Q: The target is a ribbon-helix-helix domain-containing protein from Campylobacterota, possibly a single domain of it: MDLIISIKGVRIKAKRLDNEFYEFIKEDLAKSGVDFNRDNSVEAIFTAYLRLAAKVHDYDKEIENIINEIES

The starting design is an 85-residue minibinder: MDLIELIKKIQEEAIELVKSALKGGKSPKEIVKEAVKFVEDIAKEKGLDDLEIEVDLGDNLTPEDIIAIIRILLLILLLYLFKKS

Predicted structure:
């Protein structure tokens, strides 16, 4: 599967993605407002990046809480 | 190395790659090419062996546009790592 993301007339093509990852990344980026049928703004890309960072932070906090409960 | 530390390290390395390329006077096109290779190399190392990224660069890219392009490259890689975990 090929994923195409366009920004300011620049096309970024990620080629040869397996179908499961392709569907995952499309679904996740769509939640952040990335549109795969038109140019995206720099703000839309920044929003998608921040959303990923927030998910990573939440995951890290959940692990930290579990470790603290075990060690206490 | 846990997932969070790996993602932070990848982001730090990407920042240093861009800083070094700017200090070396590299063009926007060359900076993006280096970022593509950086992402493809890590993807291959982490099991996404067939990933090939093509970027069709124009002539009128601002620094903001270049940063957004690099964010897209990192999004692809980091979402793969997040899904894999």
């Amino acid at each position: 599967m090929d994923l195409i993301i366009s920004i300011k007339g620049v096309r970024i093509k990620a080629k040869r993605l397996d179908n499961e990852f392709y569907e995952f990344i499309k679904e996740d980026l769509a939640k952040s407002g990335v549109d795969f049928n038109r140019d995206n703004s720099v703000e839309a890309i920044f929003t998608a990046y921040l959303r990923l960072a927030a998910k990573v932070h939440d995951y890290d906090k959940e692990i930290e809480n579990i470790i603290n409960e075990i060690e206490s | 190395m846990d997932l969070i530390e790996l993602i932070k390290k990848i982001q730090e390395e990407a920042i240093e790659l861009v800083k070094s390329a700017l200090k070396g006077g590299k063009s926007p096109k060359e900076i993006v090419k280096e970022a593509v290779k950086f992402v493809e190399d890590i993807a291959k190392e982490k099991g996404l062996d067939d990933l090939e990224i093509e970027v069709d660069l124009g002539d009128n890219l601002t620094p903001e546009d270049i940063i957004a392009i690099i964010r897209i490259l990192l999004l692809i890689l980091l979402l793969y790592l997040f899904k894999k975990s």

What does the site look like?

A: All structures and binding outcomes here are computed, not measured. The binder's first strand pairs with the target strand running from Arg11 to Lys15. Its third helix lies along a largely hydrophobic surface that includes target Ile5, Ile7, Ile12, Phe21, Phe24, Ile45 and Tyr49, while its first helix meets target Val56, Tyr59 and Asp60.

Q: With the starting design as the current lead, what do I7V, R71A and I72D do?

A: This mutant is predicted to bind far worse, with no reliable placement on the target. In the lead, binder Ile7 touches target Val56, Arg71 rests against target Phe46 and Tyr49, and Ile72 sits among target isoleucines. Burying a charged aspartate there is probably costly, though no mutation is isolated.

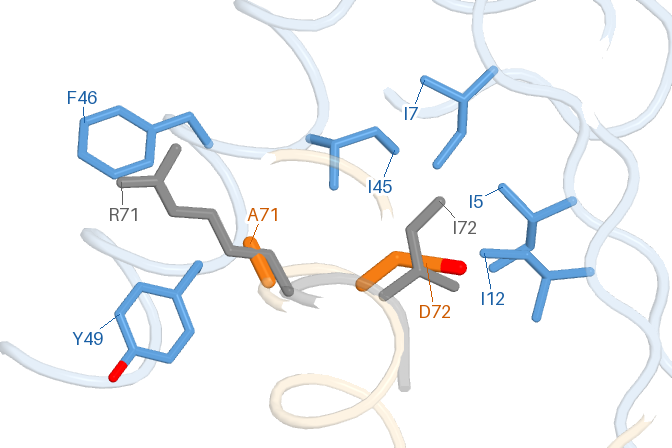
I72D and R71A, with old side chains gray, new ones orange, and target residues including Ile12, Ile45 and Tyr49 blue. In every panel, a dashed line is a polar contact in that particular model; the text follows the consensus of the predictions, so the two can differ.

Q: What about I4L, L48E and A68F?

A: They are expected to reduce affinity sharply, and the bound arrangement becomes uncertain. Binder Ile4 originally meets target Val56, Tyr59 and Asp60, Leu48 grazes target Phe21, and Ala68 faces target Val42. Phenylalanine may not fit in the alanine's space.

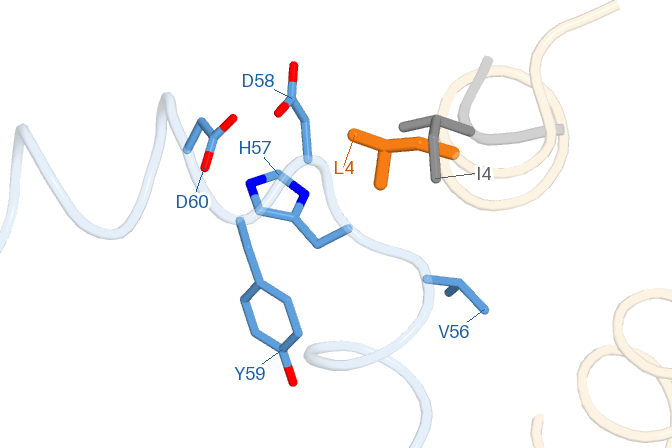
I4L beside target Val56, Tyr59 and Asp60.

Q: And D56E, R71A and L79S?

A: Predicted binding is greatly reduced. Binder Glu56 keeps the backbone hydrogen bond to target Arg11, but Ala71 loses target Phe46 and Tyr49, and Ser79 retains target Ile25 while losing Phe24 and Leu29. The combined loss of packing may be responsible.

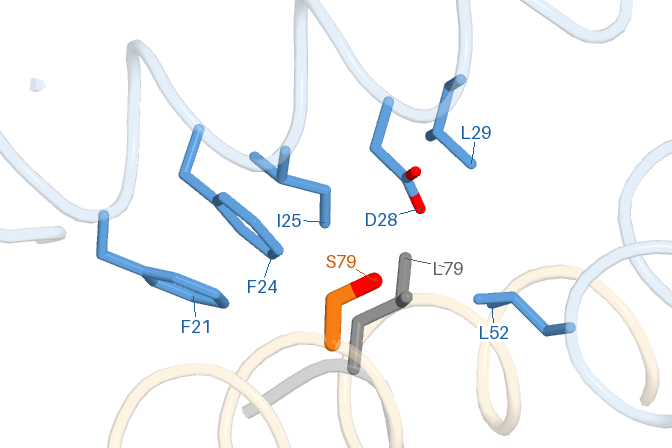
L79S with target Phe24, Ile25 and Leu29.

Q: How do E52K, R71A and F82K fare?

A: They are predicted to be very harmful, leaving no trustworthy model of the complex. They replace binder Glu52, which forms a salt bridge with target Lys15, as well as Arg71 and Phe82, the latter lying against target Lys55. Which loss matters most is unclear.

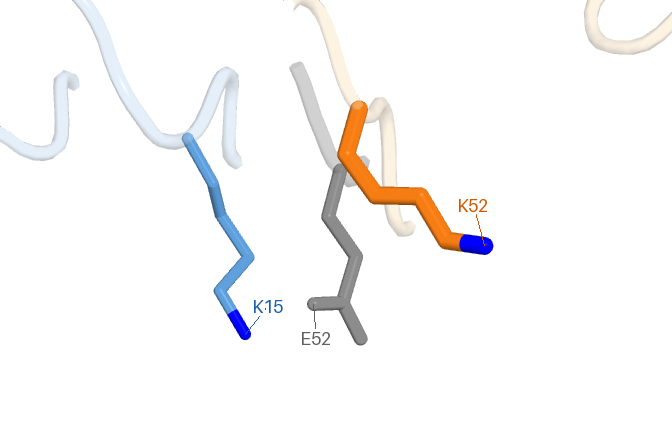
E52K next to target Lys15.

Q: What happens with E52L, I72T and L78A?

A: The mutant is predicted to bind worse. Binder Leu52 preserves strand pairing without the salt bridge, and Ala78 still touches target Leu52. Binder Thr72 no longer reaches target Ile45, suggesting that a smaller, more polar residue fills this greasy pocket poorly.

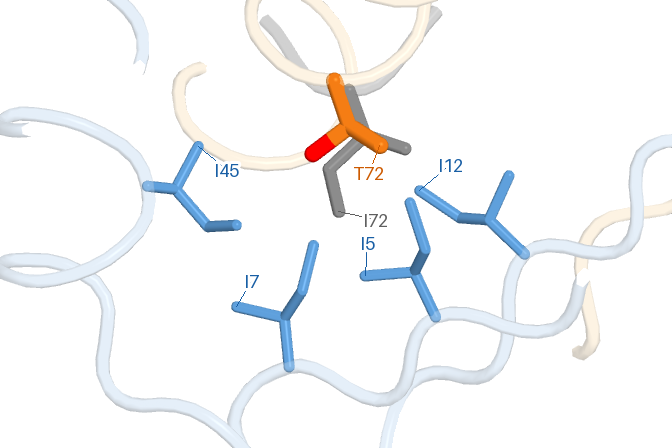
I72T among target Ile5, Ile7, Ile12 and Ile45, with the old binder laid onto the new pose.

Q: What about I72W, Y80F and K83M?

A: This set is predicted to diminish binding severely, and its contacts cannot be assigned. In the lead, binder Tyr80 touches target Phe21, and Lys83 forms a salt bridge with target Glu20. Tryptophan is hydrophobic, but it may be too bulky for the isoleucine pocket.

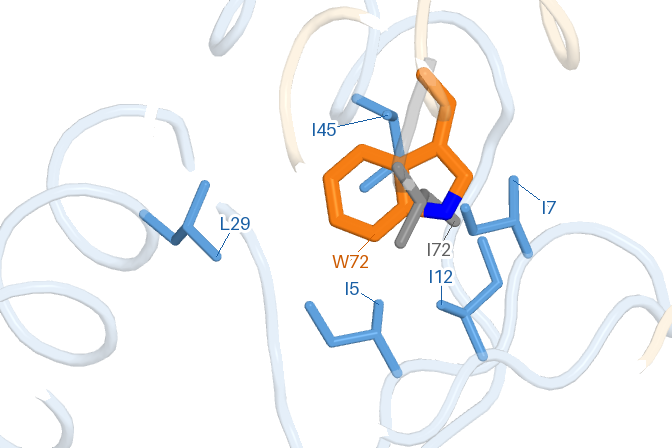
I72W with target Ile5, Ile7, Ile12, Leu29 and Ile45.

Q: And D50G, L73A and I76M?

A: Predicted binding is much reduced, with no dependable docking. Binder Asp50 originally pairs with target Arg16, Leu73 skims target Ile12, and Ile76 contacts target Ile25. Glycine removes a salt bridge and may loosen the loop, but the helix mutations could matter as much.

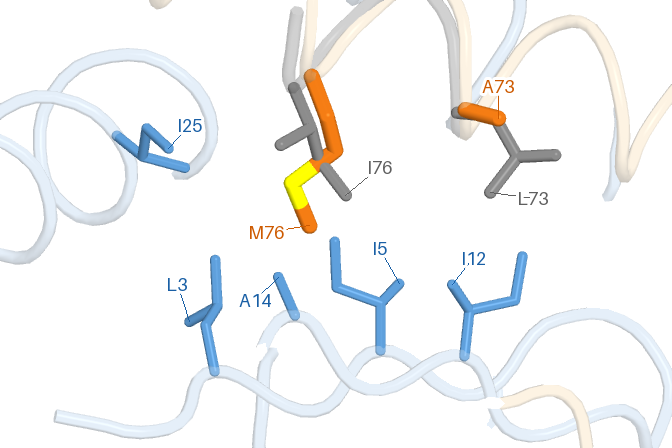
I76M and L73A near target Ile12 and Ile25.

Q: What do I4E, E64A and Y80L do?

A: They are expected to reduce affinity greatly, and the binder's position is unresolved. Binder Glu4 would bring a negative charge near target Asp60, which might repel it. The other mutations shorten side chains that touch target Val42 and Phe21.

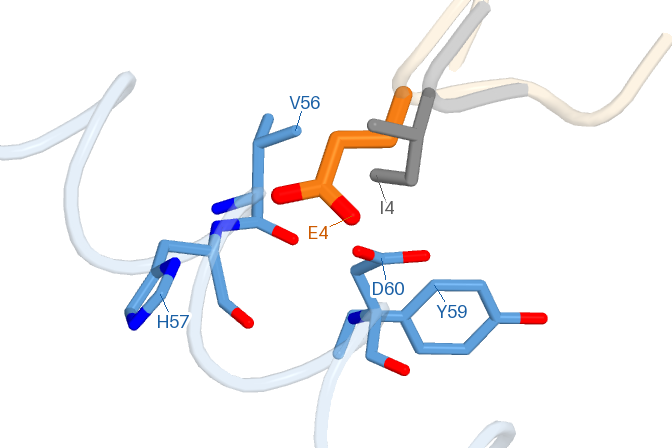
I4E near target Val56, Tyr59 and Asp60, with the mutant laid onto the earlier design's pose.

Q: How about Q11H, L57F and R71Q?

A: Together they are predicted to be harmful. Binder His11 keeps the hydrogen bond to target Tyr49, and Phe57 settles against target Val10. However, binder Gln71 loses target Phe46, Ile4 loses target Val56, and Glu64 loses target Val42, which may outweigh the gains.

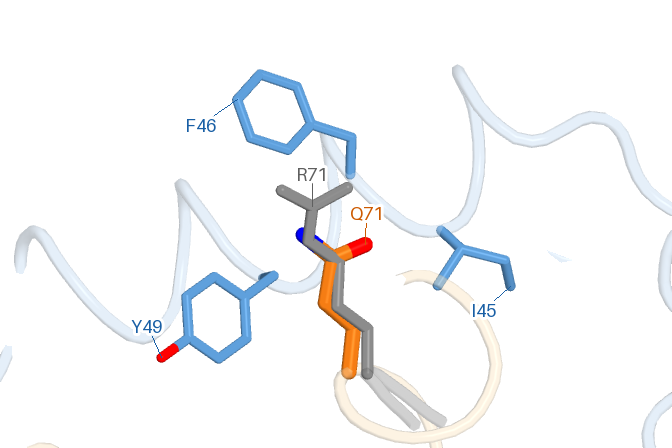
R71Q beside target Ile45, Phe46 and Tyr49.

Q: What comes of E52K, I72F and K83F?

A: This mutant is predicted to bind better and becomes the current lead. Binder Phe72 keeps the pocket isoleucines and also reaches target Leu29. Binder Phe83 gives up the salt bridge to target Glu20 but adds target Phe21 alongside Phe24. Binder Lys52 keeps only its backbone bond to target Lys15. Fuller hydrophobic packing plausibly outweighs the lost charge pairs.

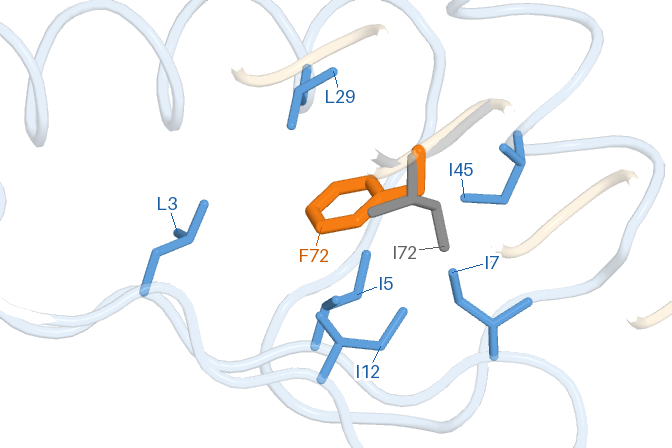
I72F among target Ile5, Ile7, Ile12, Leu29 and Ile45.

Q: On that lead, what do E64L, D65E and L78T do?

A: They are predicted to diminish binding strongly. Binder Leu64 hardly reaches target Val42, although Glu65 and Thr78 still meet target Lys8 and Leu52, respectively. Elsewhere, binder Gln11 loses its hydrogen bond to target Tyr49, and Leu57 and Leu61 leave target Val10, suggesting a wider shift.

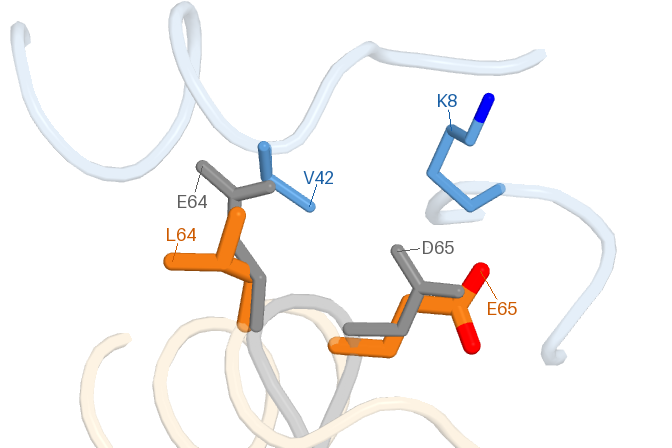
D65E and E64L with target Lys8 and Val42.

Q: And I4S, G24S and R71S?

A: Predicted binding is reduced. Binder Ser4 trades packing for a hydrogen bond to target Asp60, and position 24 makes no lasting target contact either way. Binder Ser71 only brushes target Phe46 and Tyr49, and the binder's loop again loses packing with target Val10. Those losses may contribute.

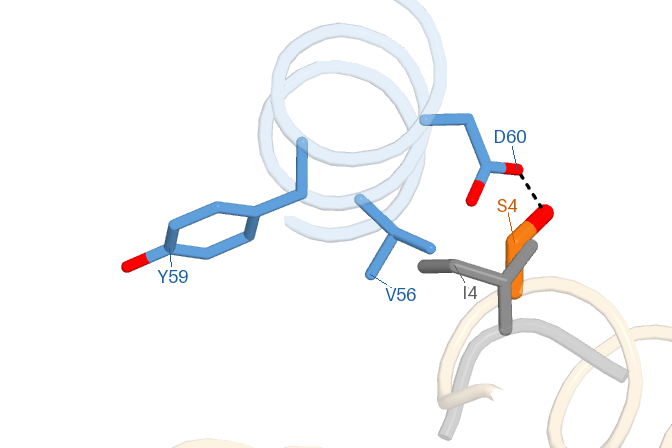
I4S beside target Val56, Tyr59 and Asp60.

Q: What about G58P, I69V and L79S?

A: These are expected to enhance affinity, and all are carried into the current lead. Binder Pro58 nestles against target Gly9 and Val10, where glycine makes little contact, and may stiffen the loop. Binder Val69 keeps target Val10 and Ile12. Binder Ser79 swaps leucine's broad contacts for target Phe21, while Tyr80 gains target Leu17 and a hydrogen bond to the backbone of target Asp18. L79S also appears in an earlier, much poorer mutant, so its own effect is uncertain.

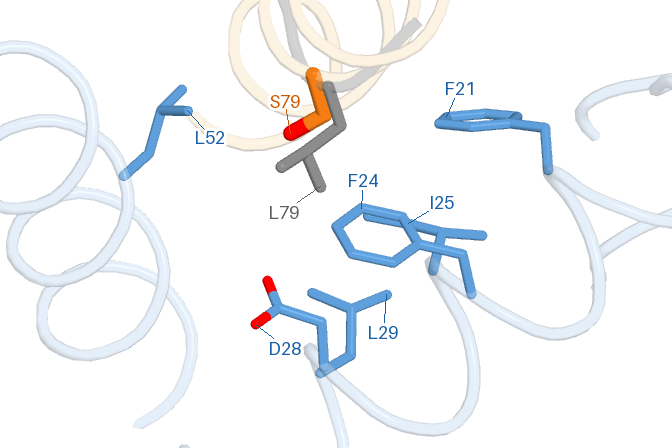
L79S with target Phe21, Phe24, Ile25 and Leu29.

Q: How do L48M, D65T and R71A fare?

A: Predicted binding is essentially unchanged, so the lead stays. Binder Ala71 keeps target Tyr49 but loses Ile45 and Phe46, which binder Ile67 and Ala68 pick up. Binder Met48 gains target Phe21, while Thr65 loosens from target Lys8. Such compensation suggests that Arg71 is dispensable here, despite the earlier setbacks that include R71A.

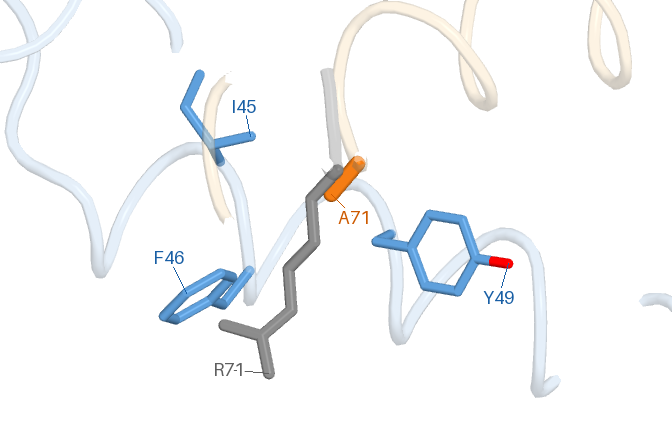
R71A near target Ile45, Phe46 and Tyr49.

Q: What happens with L51R, I76F and F82D?

A: The mutant is predicted to bind far worse and cannot be placed reliably. In the lead, binder Leu51 and Ile76 touch the target only lightly, and Phe82 meets target Tyr59. New charges at hydrophobic positions, or crowding at 76, could disturb either the interface or the binder's fold.

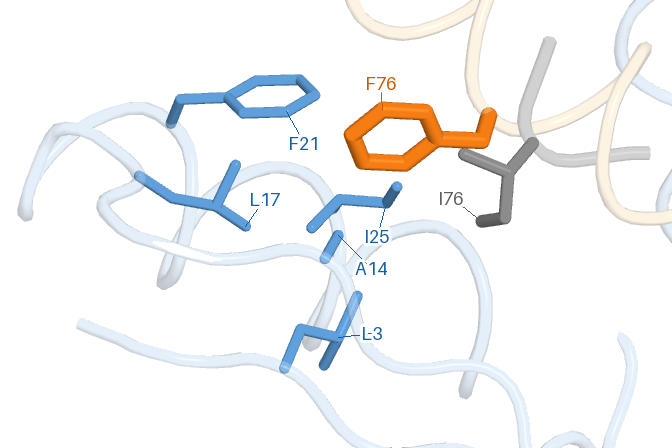
I76F with target Leu3, Phe21 and Ile25.

Q: And F72Y, F82A and F83V?

A: They are expected to reduce affinity. Binder Tyr72 keeps the pocket contacts and adds target Leu29, but its hydroxyl may be costly to bury. Binder Ala82 loses target Tyr59 and Val83 loses target Glu20, so the smaller side chains may also be responsible.

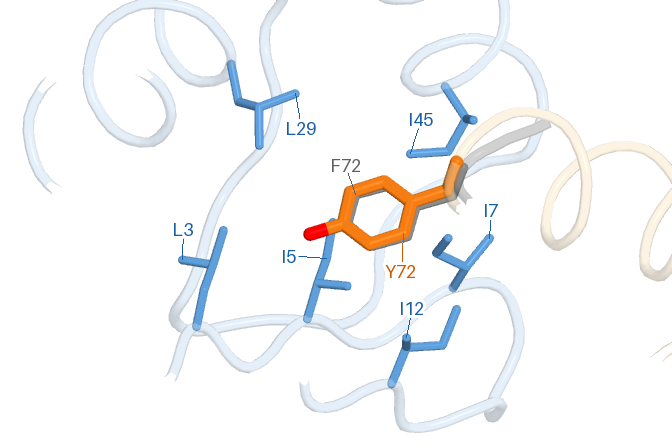
F72Y among target Ile5, Ile7, Ile12, Leu29 and Ile45.

Q: What do D2S, I4S and L78F do?

A: Predicted binding is improved, making this the current lead. Binder Ser4 exchanges its packing for side-chain and backbone hydrogen bonds to target Asp60, which also bonds to the backbone of binder Leu3. Binder Ser2 only grazes that aspartate, but removing a nearby negative charge may help. Binder Phe78 meets target Tyr49, whereas leucine meets target Leu52. I4S also occurs in a poorer mutant, so it cannot take the credit alone.

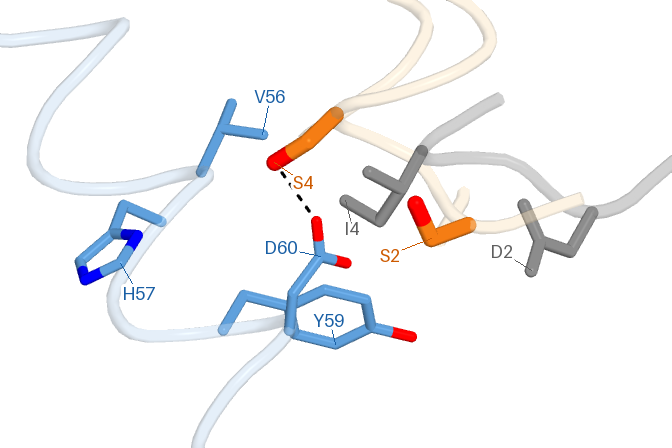
I4S and D2S near target Val56, Tyr59 and Asp60.

Q: Which design is best overall?

A: That last lead, which is predicted to bind far better than the start. It carries D2S, I4S, E52K, G58P, I69V, I72F, L78F, L79S and K83F: MSLSELIKKIQEEAIELVKSALKGGKSPKEIVKEAVKFVEDIAKEKGLDDLKIEVDLPDNLTPEDIIAVIRFLLLILFSYLFFKS

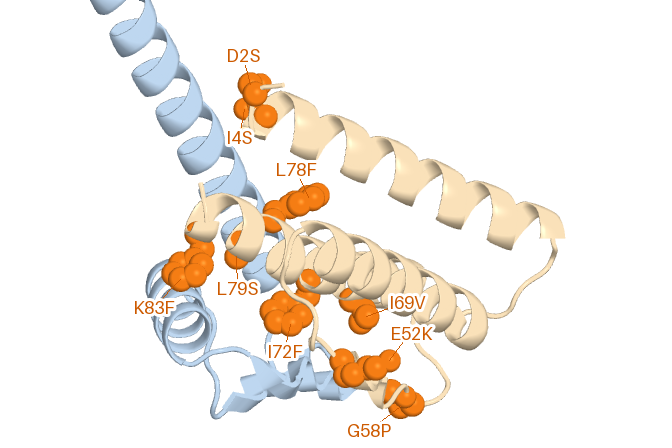
The whole final complex, with the target pale blue, the binder pale orange, and side chains that differ from the start as orange spheres.

Q: What does this target want from a binder?

A: The predictions favor a hydrophobic third helix beside a paired strand, though mutations come in groups and individual preferences are inferred. Binder position 72 suits phenylalanine in the pocket formed by target Ile5, Ile7, Ile12, Leu29 and Ile45. Binder Leu75 and Phe78 cover target Tyr49, Phe82 spans target Phe24 and Tyr59, and Phe83 meets target Phe21 and Phe24.

Binder positions 52, 54 and 56 pair with the target strand through their backbones, and the salt bridge at 52 appears optional. Proline suits position 58 beside target Val10. At the binder's first helix, the predictions favor hydrophobic Leu3 and Ile7 against target Val56, with neutral hydrogen bonding from Ser4 to target Asp60 and from Gln11 to target Tyr49.

They disfavor mutants with a charged, polar or oversized residue at binder position 72, a charged or tiny one at 82, or an acidic one at 4.